Student: How does a nanobody grip a surface where charged side chains sit among leucines and aromatic rings? That is the problem at this site on a Pseudonocardia thiol-disulfide oxidoreductase of the DCC family.

The target is: MTPPTTGVLVFDGRCGFCTRTVGWLRLLDRDARVTTLPYQQAGAPEKAGSTAAACADEVHFAAGGRTVTGAAAVNAALGVALRTDLPERVYSRTAPLQDRVYAWAARHRGRLPGTTPWCERYPELCAASSRTTEP

The starting nanobody is: QVQLVESGGGLVQAGDSLRLSCAASGRTDGIFLMGWFRQAPGKERERVASIYIGTGYIDYADSVKGRFTISRDNAKRTLYLQMNTLKPEDTAVYYCAAIDSGMDSYWGQGTQVTVSS

Backbone model:
Amino acid sequence: MTPPTTGVLVFDGRCGFCTRTVGWLRLLDRDARVTTLPYQQAGAPEKAGSTAAACADEVHFAAGGRTVTGAAAVNAALGVALRTDLPERVYSRTAPLQDRVYAWAARHRGRLPGTTPWCERYPELCAASSRTTEP
Amino acid sequence: QVQLVESGGGLVQAGDSLRLSCAASGRTDGIFLMGWFRQAPGKERERVASIYIGTGYIDYADSVKGRFTISRDNAKRTLYLQMNTLKPEDTAVYYCAAIDSGMDSYWGQGTQVTVSS
């Protein structure tokens, strides 16, 4: 199995941990095969065939005409970036564990160490925050 | 360090076309995203168009879709914005920007585009 040549990863651009993790993926992606979009950018969730609400819950990766989410998406994106199907092979044998680890990280991502969130650093690339409903 | 220089702005009539250029120099090997942004007087700067280097993924603001086209000449390290069917509301200072893998951004000085009715 040959991984797709390119793909789109949709992540939470208001999450510092998520932004840092995507930054590391970009460094590994030496051939620039993975486009990384915050779900807060207009049109980004639809590029992954999804909604902003779904993308807020977990990362999405769209490539080769299909979309995977969560830990599957991380491994698929890594496979495209490194030009190998090894991460997906490892995932297929370890999915229950990786899915649990991913779910834990997603629940605690506000407490995990990170960097300046993408949308805070580049607000022009993201939809403007609306105020929450006033009391 | 990356330097960006915009050119091609000017005064035009509504319905006219302009082509903006952005010449990049310096250490450009780490740039993964380039784009055009604009700022009208009294307004916040907004994204007009962006392109991911490598994948070629392009994204446009809704207000310019179908009228503006972003492109890049890799050999000349130049980013272009073809602006067709210009409207008075497109009047702004247009900036070229680039983002590198280390999350640093680089901005040009801007070029004025004025569209009279």

Tutor: It needs to cover the nonpolar patches while leaving polar groups with partners or access to water. Every structure and binding effect here is a computed estimate, with no experiment behind it.

Student: The first candidate is M103->Y, in the binder's CDR3 loop. The methionine lies against target W118, R121 and Y122, and its backbone hydrogen-bonds to the latter two.

Tutor: That is predicted to be tolerated, with no clear gain, so methionine stays. Tyrosine keeps those bonds and adds others to the backbone of target T19 and G23, but stops packing against Y122. The gains and loss may cancel.

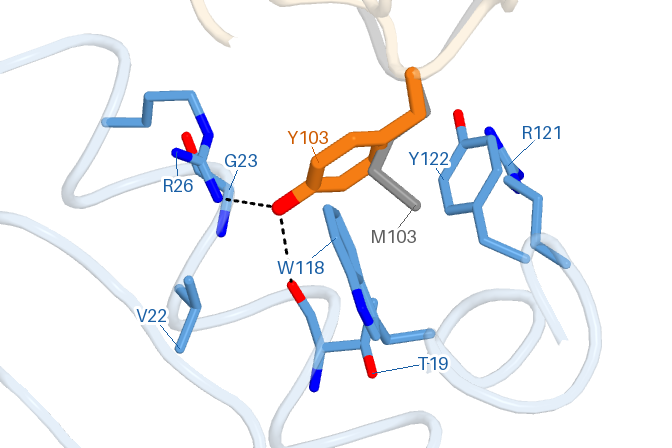
M103->Y near target T19, G23, W118, R121 and Y122, with the old side chain gray, the new one orange and target residues blue. In every panel, a dashed line is a polar contact in that particular model; the text goes by what most predictions agree on, which may be fewer bonds.

Student: What about D59->F in CDR2? The aspartate hydrogen-bonds to target Q41.

Tutor: The modelled interaction gets stronger, and this becomes the working design. Phenylalanine rests against Q41, while binder R47 gains hydrogen bonds to Q41 and the backbone of target L125. The glutamine may benefit from having both a covering ring and a polar partner.

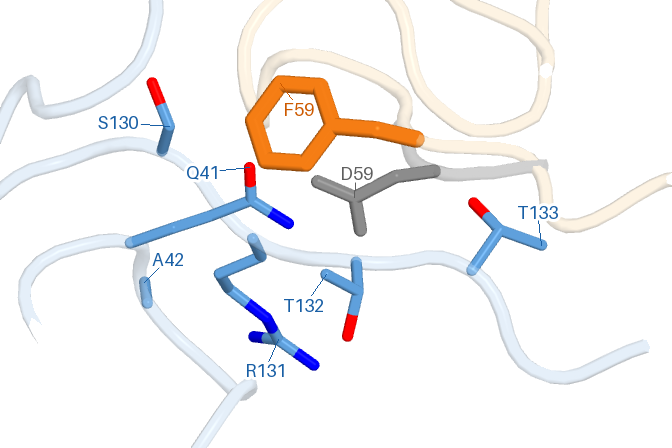
D59->F beside target Q41, A42 and R131.

Student: Binder Y52, in CDR2, lies along target strand residues T35, T36 and L37 and hydrogen-bonds to the T36 backbone. How does Y52->H fare?

Tutor: It is predicted to be very damaging, and no reliable bound arrangement emerges. The shorter histidine probably cannot both cover the strand and reach its backbone.

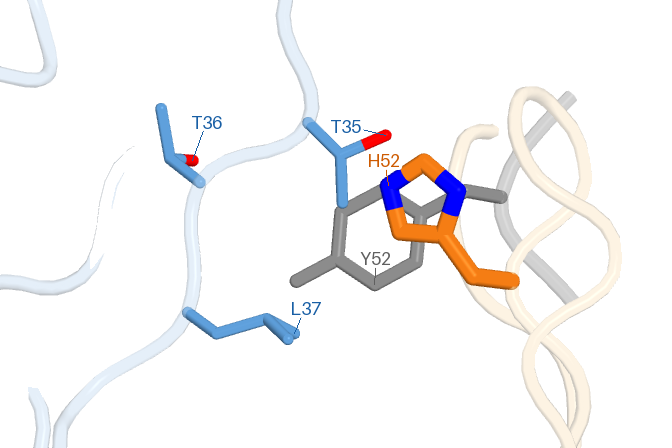
Y52->H beside target T35, T36 and L37.

Student: And L33->Y in CDR1, where the leucine only grazes target W118 and L125?

Tutor: This is expected to help, and it joins F59 in the working design. Tyrosine settles against L125, and binder M103 gains packing with target G23 and Y122. The larger side chain plausibly fills space that leucine leaves open.

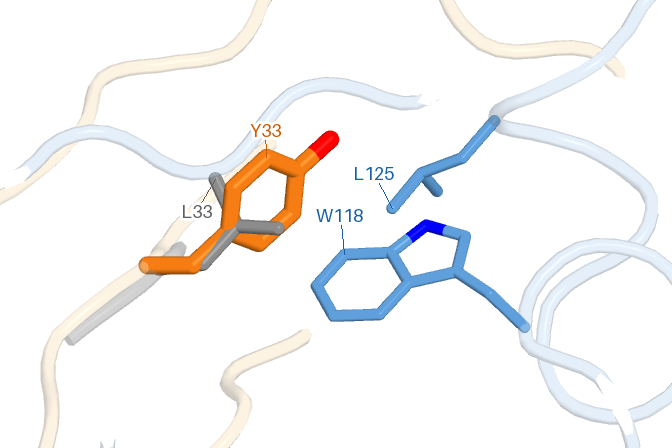
L33->Y near target W118 and L125.

Student: In CDR3, S101 touches R26 and L27 on a target helix. What does S101->T do?

Tutor: The modelled interaction gets much weaker. Threonine touches only R26, the binder shifts, and its R47 loses the bond to the target L125 backbone. The added methyl group may not fit so near the helix.

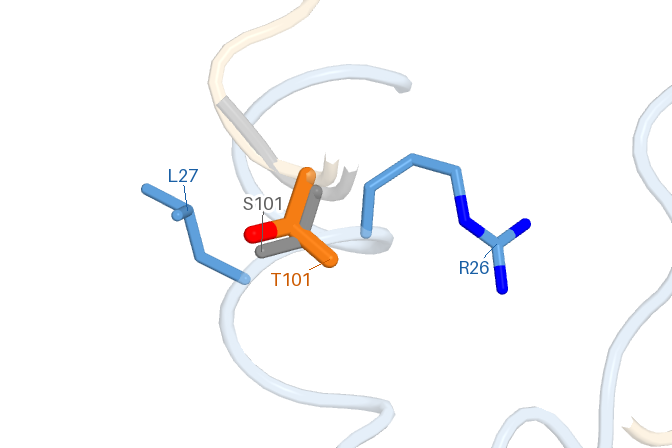
S101->T beside target R26 and L27.

Student: Suppose M103->Y is made with F59 and Y33 in place. Here methionine contacts target G23, W118 and Y122, with its backbone bonded to Y122.

Tutor: Now it is predicted to be very harmful, and the complex cannot be modelled with confidence. Perhaps the loop now sits too snugly for a ring. A change tolerated in one design need not transfer to a close relative.

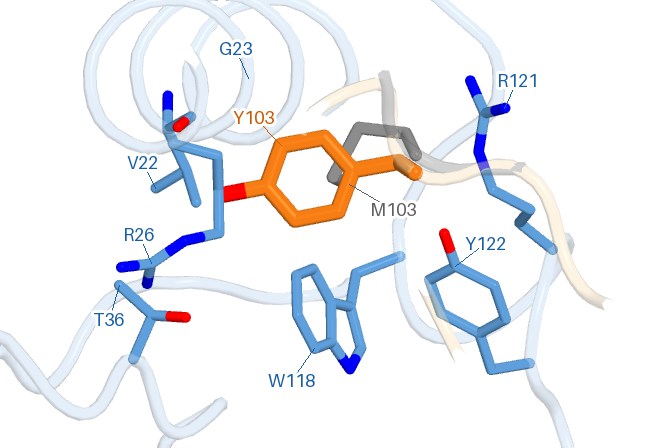
M103->Y laid onto the earlier design's pose, near target G23, R26, W118 and Y122.

Student: What about S101->A, removing the hydroxyl from the serine that meets target R26 and L27?

Tutor: That is expected to hurt badly, leaving no dependable placement for the binder. Since alanine adds no bulk, the hydroxyl itself may matter, although no hydrogen bond from it to the target is evident.

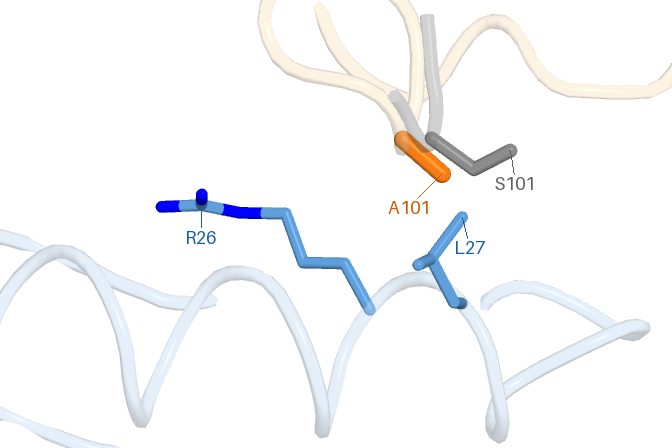
S101->A beside target R26 and L27.

Student: And S101->G, which takes away the whole side chain facing those two residues?

Tutor: It too is predicted to be very damaging, with no convincing complex. Glycine may lose contact and loosen the loop. Serine stays, apparently offering a combination of size and polarity that all three replacements lack.

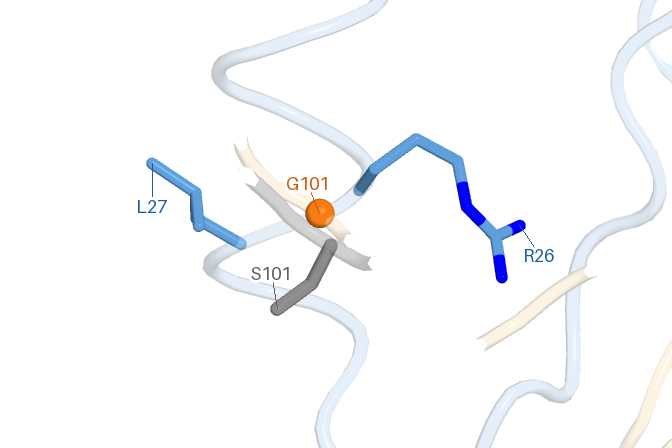
S101->G next to target R26 and L27.

Student: Its binder neighbor G102 just brushes target L27. How does G102->E do?

Tutor: The modelled interaction becomes far weaker, and the binder's position is uncertain. Glutamate may force a charge against the leucine, or the loop may need a backbone shape that favors glycine.

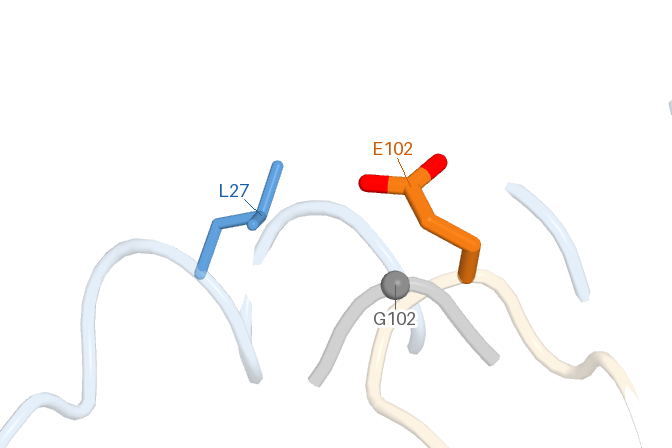
G102->E near target L27.

Student: Back in CDR2, Y57 rests on target T35, L37 and K47. What happens with Y57->N?

Tutor: The change is predicted to be highly harmful, and no trustworthy arrangement appears. A broad ring can cover leucine and the carbon-rich parts of threonine and lysine, which a small polar amide probably cannot.

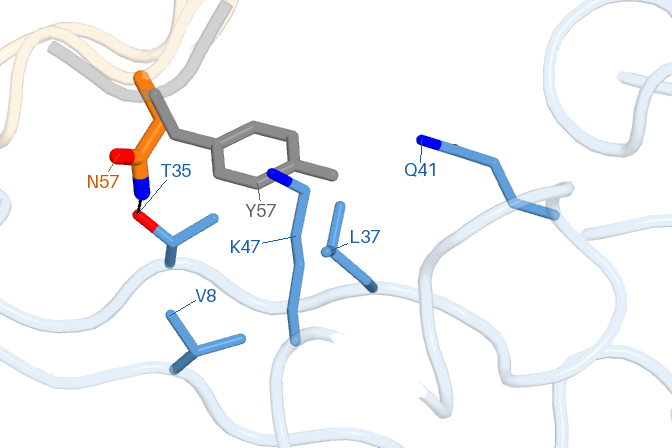
Y57->N among target T35, L37, Q41 and K47.

Student: Nearby, binder T55 touches target T6 and R33 and hydrogen-bonds to T35. What of T55->D?

Tutor: It is expected to hurt severely despite the nearby arginine, and its contacts cannot be assigned reliably. Aspartate lacks threonine's methyl group and hydrogen-bond donor, and its charge may be costly to pull from water.

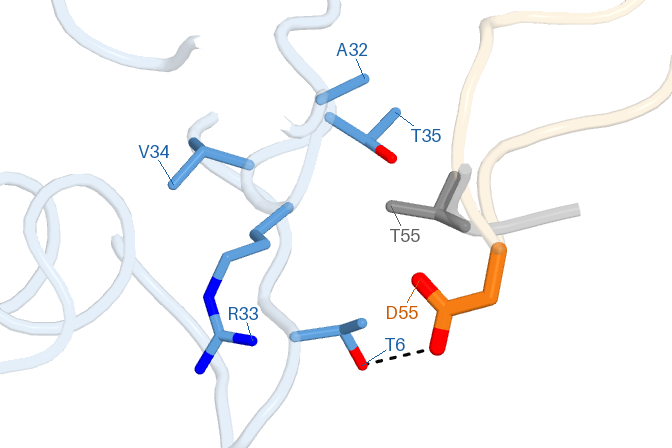
T55->D near target T6, R33 and T35.

Student: I99->V shortens a CDR3 side chain that leans on target Y122. What follows?

Tutor: The modelled interaction gets much weaker, with no well-defined complex. Isoleucine's extra carbon may be needed to reach the ring or support the loop, though that contact alone hardly explains so large an effect.

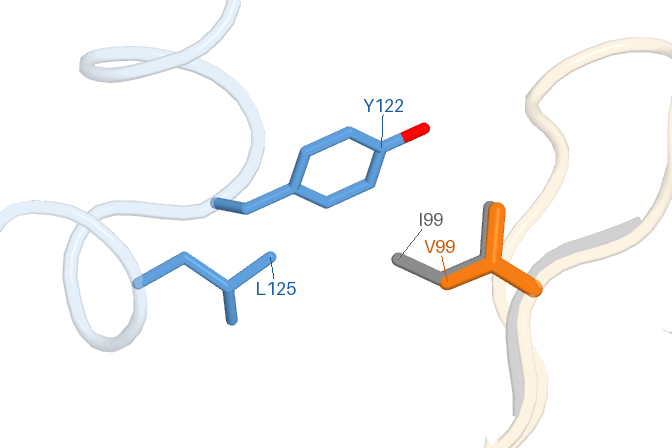
I99->V laid onto the earlier design's pose, near target Y122 and L125.

Student: How about M103->S, replacing the methionine against target G23, W118 and Y122?

Tutor: This is predicted to be harmful, though less so than tyrosine in the same design. Serine hydrogen-bonds to target R26, and its backbone to R121 and Y122, but methionine's packing is gone. Among other shifts, binder D104 gains a salt bridge to R121, while binder Y52 loses its bond to target T36. The new polar contacts apparently cannot replace a flexible nonpolar chain, so methionine stays.

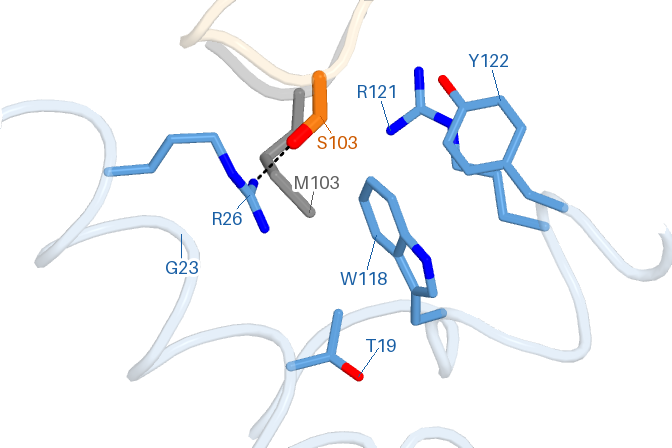
M103->S among target G23, R26, W118, R121 and Y122.

Student: G54 in CDR2 makes only glancing contact with target D31 and A32. What does G54->L do?

Tutor: It is predicted to be very damaging, and the binder finds no clear seat. Leucine may crowd that target loop or strain the turn of CDR2.

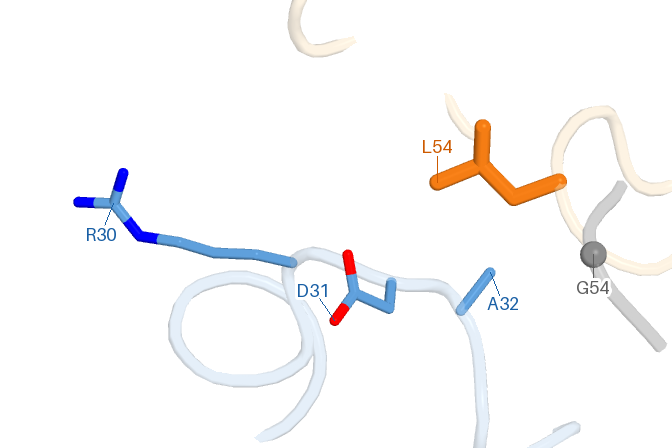
G54->L near target R30, D31 and A32.

Student: And I58->T, at a CDR2 position with no consistent target contact?

Tutor: That is predicted to be advantageous, and it enters the working design. Threonine makes no steady contact either, but binder R47 now packs against target Q41. The effect may be indirect; the contacts do not establish its cause.

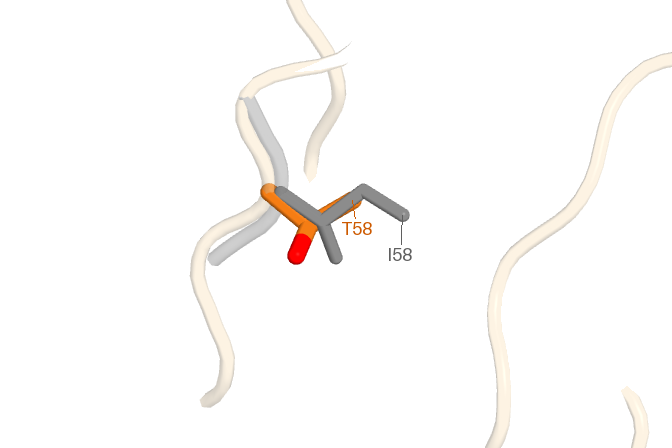
I58->T, with no target residue close enough to be drawn.

Student: Which design comes out best overall?

Tutor: The one combining L33->Y, I58->T and D59->F. Its modelled interaction is far stronger than the starting nanobody's, although confidence in the interface is only moderate.

Its sequence is: QVQLVESGGGLVQAGDSLRLSCAASGRTDGIFYMGWFRQAPGKERERVASIYIGTGYTFYADSVKGRFTISRDNAKRTLYLQMNTLKPEDTAVYYCAAIDSGMDSYWGQGTQVTVSS

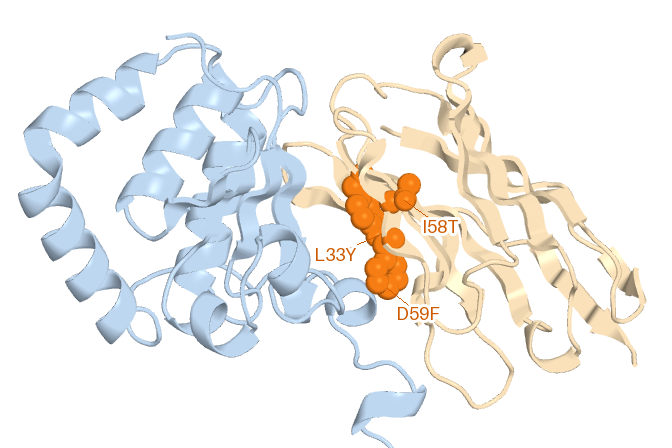
The whole final complex, with the target pale blue, the binder pale orange and the side chains changed by L33->Y, I58->T and D59->F as orange spheres.

Student: So what does this target want from a binder?

Tutor: The predictions favor aromatic rings at several binder positions: Y52 and Y57 along the target strand from T35 to L37, F59 against target Q41, and Y33 against target L125. They favor nonpolar I99 and M103 beside target Y122, with the methionine also reaching W118. Small hydroxyl side chains suit binder positions 55 and 101, threonine and serine respectively, and threonine is preferred to isoleucine at 58.

The framework contributes modelled contacts too, though no candidate probes them. Binder R45 forms a salt bridge with target E124, binder R47 bonds to target Q41 and L125, and binder F37 covers E124 and L125.

The predictions argue against bulky replacements for binder G54 and G102, aspartate at 55, a ring at 103 once F59 and Y33 are present, and shorter side chains at 52, 57, 99 or 103. At 99 and 101, even a difference of one carbon is expected to hurt badly.